# Changing a minibinder against a GyrI-like protein

The target is a GyrI-like domain-containing protein from an unclassified Acutalibacter. Its site combines aromatic and proline surfaces with polar loops and several acidic side chains.

Target sequence: MLTENAVIERVHLDTPIYMTGLSLVSSGLPPAFESLGLLWDRFHNNGSIPYTVDPPVEIGVSINNKDYLVGCQTFIQGQGSGLTSFTIPVGDYIKGSFSAGSFGELVDERLQTIWEDISRWAGEHGIVLSDSFSVEVYPQNTVDLERPEMYCLCPIKGTDL

Starting minibinder, 94 residues: SEEEDIFDFEFVDKAIENFKAFMELYRKVRKVFREAKEKGDAEEKKKLAKKLEKILKRLEKKADEFKGKSPRFRFLFSLFMLYIEYIIEFLRKQ

Binder helices 3 and 5 gather around target Phe33. Helix 5 also runs from target Trp115, past Asn65 and Tyr68, to Pro30 and Pro31. Each mutant is compared with its parent, the best design so far. All structures and outcomes here are computed, with nothing measured in an assay.

## F75V

How does F75V look for binding? Very poor: predicted binding deteriorates sharply. In the parent, binder Phe75 rests against target Ser62, Asp67 and Tyr68. The mutant cannot be placed reliably on the target, perhaps because valine is too short to fill the space the ring occupied. The parent stays.

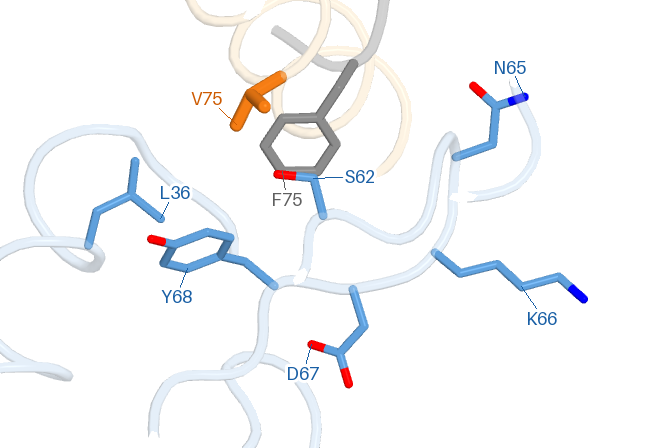
F75V near target Ser62, Asp67 and Tyr68, with the old side chain gray, the new one orange and target residues blue. The close-ups each come from a single predicted structure, whose polar contacts are dashed; the text goes by what most predictions agree on, which may be fewer bonds.

## F19I/F22Q/Y26A/L76F

Does F19I/F22Q/Y26A/L76F make this a better binder? No, a far worse one is predicted. Binder Ile19 loses touch with target Gln112, and Gln22 only grazes target Phe33. Binder Ala26 still meets that ring but lacks tyrosine's hydrogen bonds to the Phe33 backbone and target Glu34. New contacts, including binder Phe76 with target Leu36, do not compensate. No single change can be blamed, and all four are dropped.

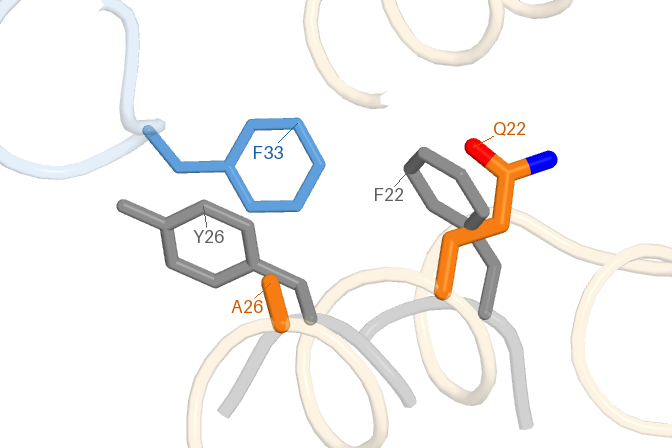
Y26A and F22Q beside target Phe33, with the old binder laid onto the new pose.

## F80M

Tighter or looser binding after F80M? Much looser, by prediction. Binder Phe80 lies against target Phe33, which methionine only brushes. Despite gains elsewhere, such as a hydrogen bond from binder Ser78 to target Asn65, a flexible hydrophobic chain seems a poor substitute for a broad ring. Phenylalanine is retained.

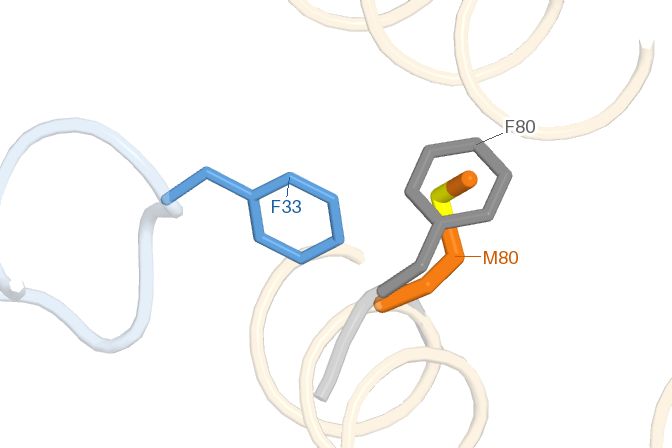
F80M beside target Phe33.

## R30Y/P71L/R72N/Y83R

How does R30Y/P71L/R72N/Y83R look? Poor, with a large fall in predicted binding. In the parent, binder Arg30 and Arg72 form salt bridges with target Glu34 and Glu136, respectively. Binder Pro71 touches target Cys154, and binder Tyr83 covers target Pro31 and Ala32. Removing both charge pairs may matter, but the changes come together and yield no trustworthy complex. None is kept.

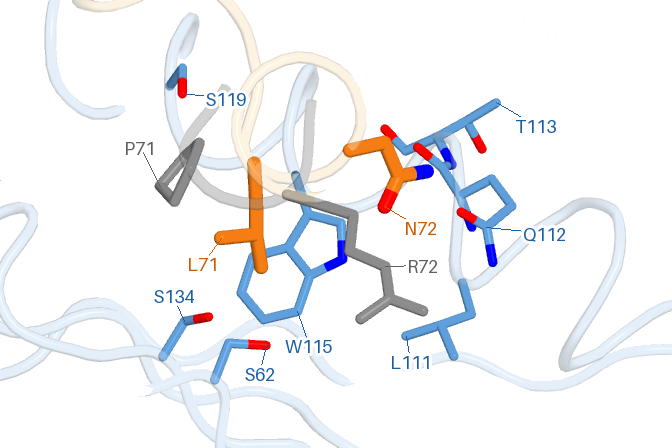
R72N and P71L near target Gln112 and Trp115, with the mutant laid onto the parent's pose.

## S70D

Does S70D make a better binder? Yes, it is predicted to. Like serine, Asp70 in the binder's loop sits against target Trp115 and Glu116, though it brings a negative charge close to that glutamate. Nearby, binder Pro71 gains contact with target Trp115, while binder Arg72 and Ser78 gain hydrogen bonds to target Gln112 and the Asn65 backbone, respectively. Aspartate often stabilizes the start of a helix, so it may settle helix 5 enough to outweigh the repulsion. This mutant becomes the parent.

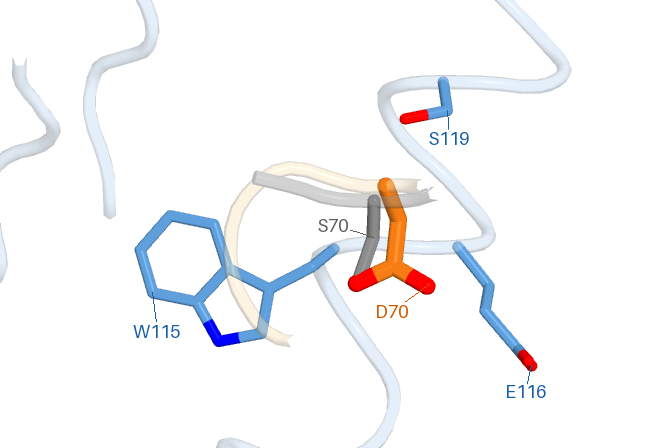
S70D beside target Trp115, Glu116 and Ser119.

## Y26H

Tighter or looser after Y26H? Far looser in the prediction. Tyr26, on binder helix 3, touches target Phe33 and Glu34, hydrogen bonding to Glu34 and the Phe33 backbone. Histidine keeps only the packing with Phe33, and binder Phe80 loses its own contact there. The shorter side chain probably cannot span the same partners, and the change is dropped.

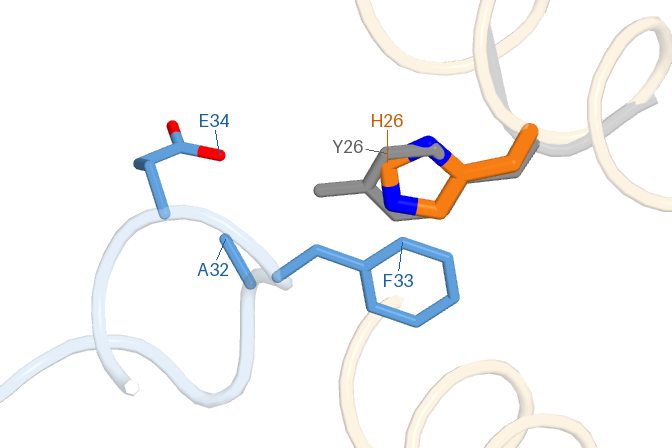
Y26H beside target Ala32, Phe33 and Glu34.

## F22Y/L76W/F80S/L82F

What is the outlook for F22Y/L76W/F80S/L82F? Very poor: computed binding falls steeply, leaving no dependable arrangement to inspect. In the parent, binder Phe22, Leu76 and Phe80 surround target Phe33, while binder Leu82 meets target Pro31 and Lys66. Enlarging three side chains and removing a ring from the fourth plausibly spoils that fit. The parent stands.

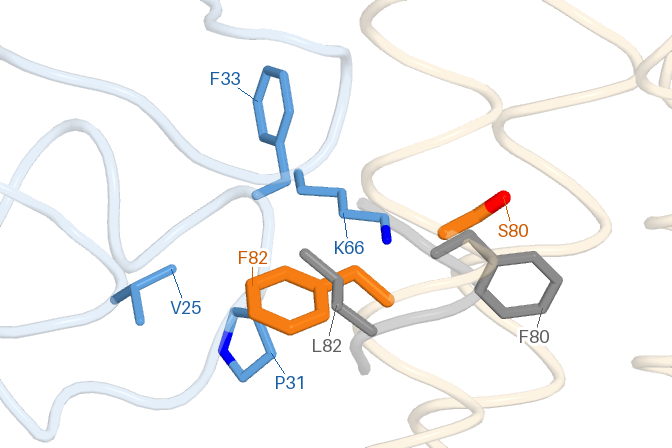
L82F and F80S near target Val25, Pro31, Phe33 and Lys66.

## M23Y

Is the binder better with M23Y? No, it is predicted to be worse. Both side chains touch target Phe33, but binder Tyr26 and Arg30 lose their packing against target Glu34, and binder Arg72 loses its hydrogen bond to target Gln112. The bulkier ring may nudge helix 3 out of position. Methionine stays.

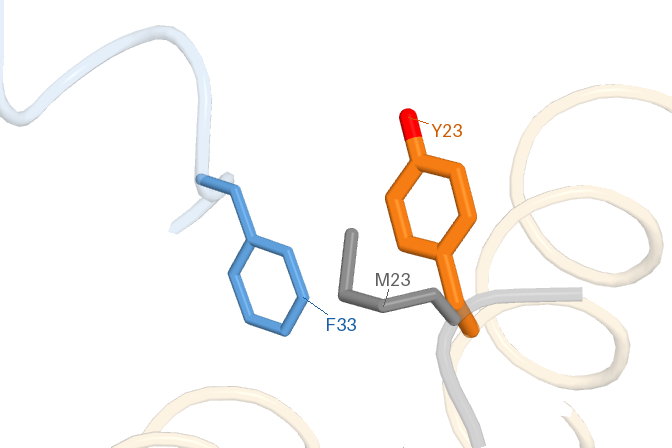
M23Y beside target Phe33.

## L82D

Does L82D tighten or loosen binding? It loosens it, as modelled. Leu82 on binder helix 5 reaches target Pro31 and Lys66, whereas aspartate keeps only the proline and forms no salt bridge with the lysine. Contacts also shift around binder Pro71 and Arg72. A short, charged group probably suits proline's nonpolar ring less well, and leucine is kept.

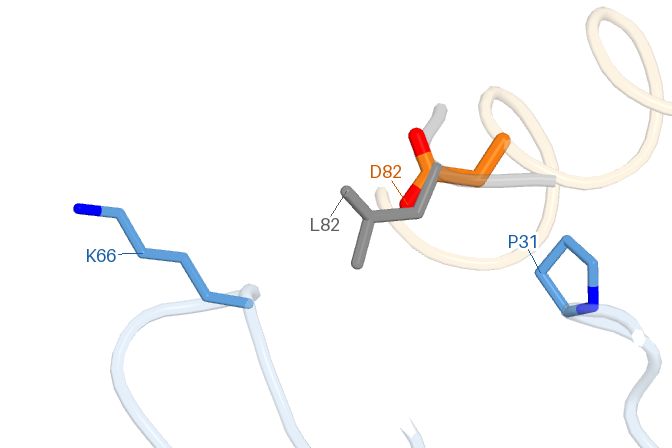
L82D near target Pro31 and Lys66.

## R72K

How does R72K look for binding? Unremarkable, with predicted binding about the same. Lysine at binder position 72 preserves the hydrogen bond to target Gln112 and the contact with target Trp115, adding some packing against the glutamine. Either long, positive side chain appears to serve, and the parent keeps arginine.

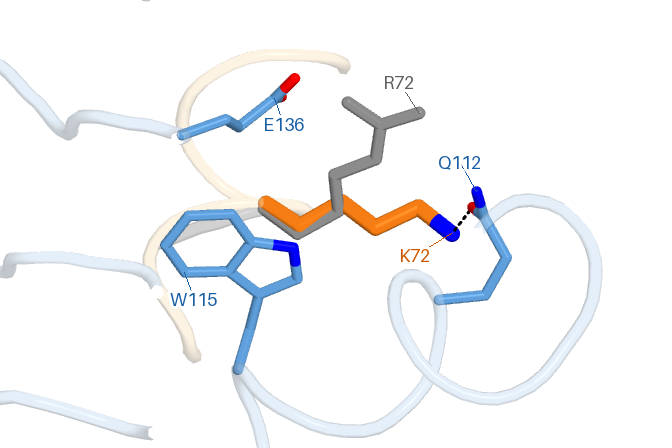
R72K among target Gln112, Trp115 and Glu136.

## E38A/F66N/R74K/Y86W

Does E38A/F66N/R74K/Y86W make a better binder? Yes, predicted binding improves. Binder Lys74 forms a salt bridge with target Asp131, which arginine merely touched. Binder Trp86 covers target Pro30 and Pro31 as tyrosine did, and binder Phe75 gains contacts with target Asn65 and Asp67, including a backbone hydrogen bond to the asparagine.

Binder positions 38 and 66 make no consistent target contact before or after. The new charge pair is a plausible contributor, but no mutant isolates it. All four changes pass into the new parent.

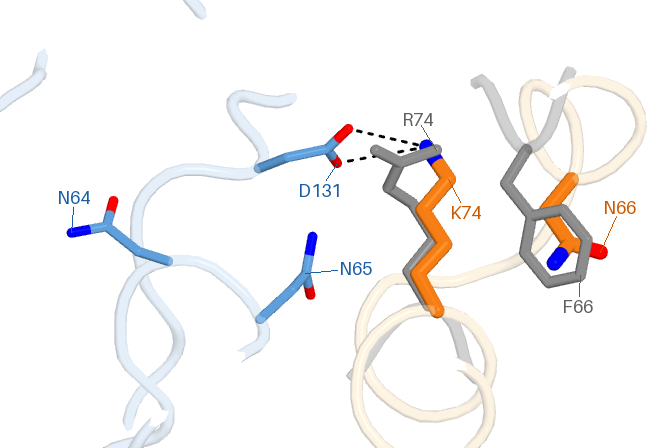
R74K and F66N, shown with target Asn64, Asn65 and Asp131.

## M23Y/D70R/L79R/F80Y

Tighter or looser after M23Y/D70R/L79R/F80Y? Much looser binding is expected, and no reliable complex emerges. In the parent, binder Leu79 nestles among target Pro31, Phe33 and Leu36, probably an awkward place for a charge. The mutant also alters binder Met23 and Phe80, both against target Phe33, and replaces the previously helpful Asp70. Any of these could contribute, and none is carried forward.

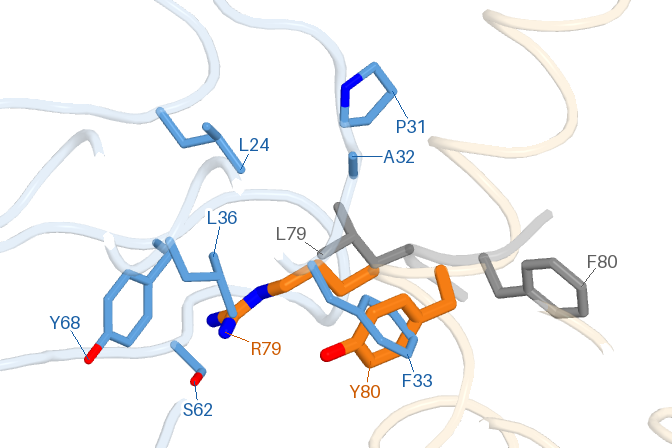
L79R and F80Y near target Pro31, Phe33 and Leu36, with the mutant laid onto the parent's pose.

## Y26H on the current parent

How does Y26H look in this setting? Poor: predicted binding deteriorates, though less steeply than before. Binder His26 now keeps the hydrogen bond to the backbone of target Phe33 and touches target Ala32 as well. It still misses target Glu34, a loss common to both histidine mutants that may explain tyrosine's advantage. Tyrosine remains.

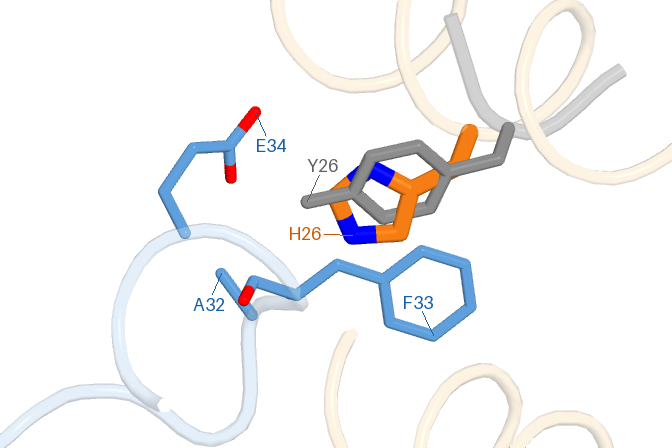
Y26H with target Ala32, Phe33 and Glu34.

## F19W/Y26W/R72V/S78T

Does F19W/Y26W/R72V/S78T improve the binder? No, it is predicted to be far worse, and its placement is uncertain. Binder Phe19 has no stable target contact in the parent, but Tyr26 and Ser78 both form hydrogen bonds across the interface. Binder Arg72 lies along target Trp115 and pairs with target Glu136, a salt bridge valine cannot make. Disturbing several polar contacts at once may account for the result. The parent is retained.

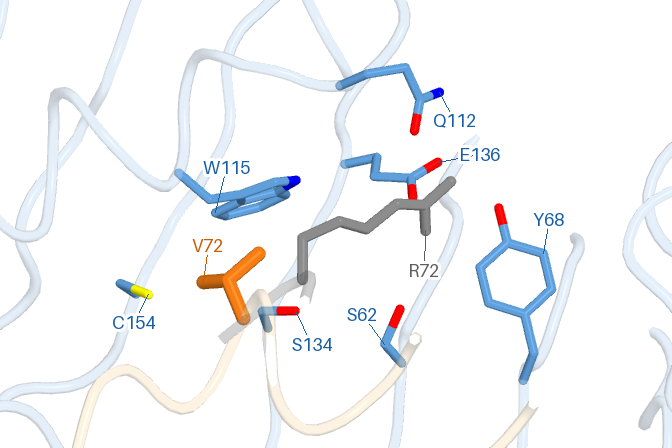
R72V near target Gln112, Trp115 and Glu136.

## Y83Q

Tighter or looser with Y83Q? Far looser, by computation. Tyr83 on binder helix 5 rests on target Pro31 and Ala32. The mutant has no convincing bound structure, but glutamine presumably lacks the flat surface that suits these small nonpolar residues. The change is dropped.

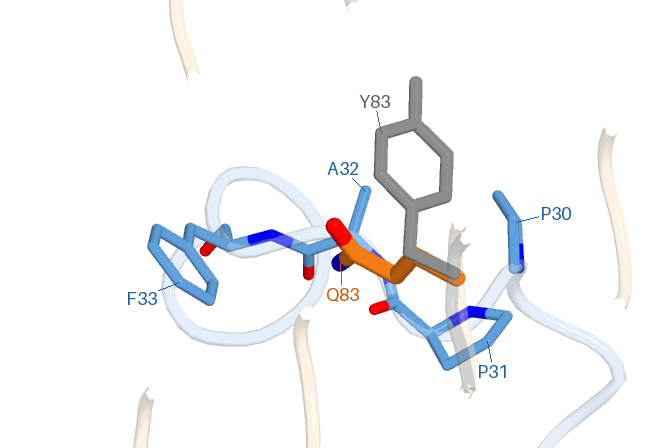
Y83Q near target Pro31 and Ala32, with the mutant laid onto the parent's pose.

## G68K

How does G68K look for binding? Unremarkable: the prediction is essentially unchanged. Neither glycine nor lysine at this binder loop position makes lasting contact with the target, which probably explains the tolerance. The parent stays.

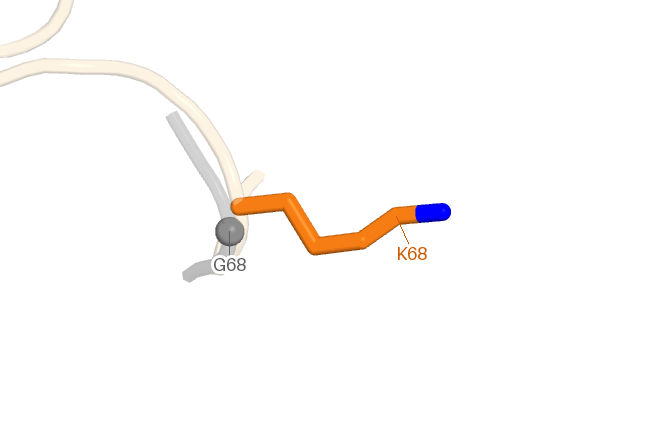
G68K, with no target residue close enough to be drawn.

## The resulting design

Which design comes out best? The one carrying E38A/F66N/S70D/R74K/Y86W, which is predicted to bind better than the start and has a confidently modelled interface.

Final sequence: SEEEDIFDFEFVDKAIENFKAFMELYRKVRKVFREAKAKGDAEEKKKLAKKLEKILKRLEKKADENKGKDPRFKFLFSLFMLYIEWIIEFLRKQ

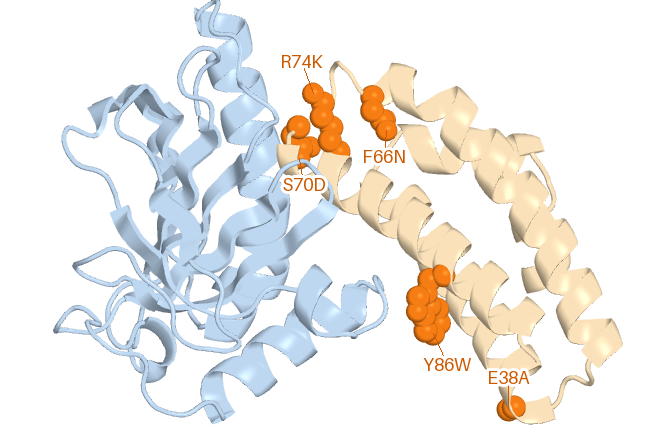
The whole final complex, with the target pale blue, the binder pale orange and side chains that differ from the start as orange spheres.

What does this target want from a binder? The predictions favor a close hydrophobic fit around target Phe33, supplied by binder Phe22, Met23, Tyr26, Leu76, Leu79 and Phe80. Single changes support keeping the binder's aromatic Phe75, Phe80 and Tyr83, its nonpolar Met23 and Leu82, and Tyr26, which also hydrogen bonds to target Glu34.

Around that core, they favor aspartate at binder position 70 and accept arginine or lysine at 72. The best design also pairs binder Arg30 and Lys74 with target Glu34 and Asp131 and lays binder Trp86 over target Pro30 and Pro31, though none of these is tested alone. The predictions argue against shrinking the contacting rings, putting a bulky ring at binder position 23, or placing charge against the nonpolar patch around target Pro31.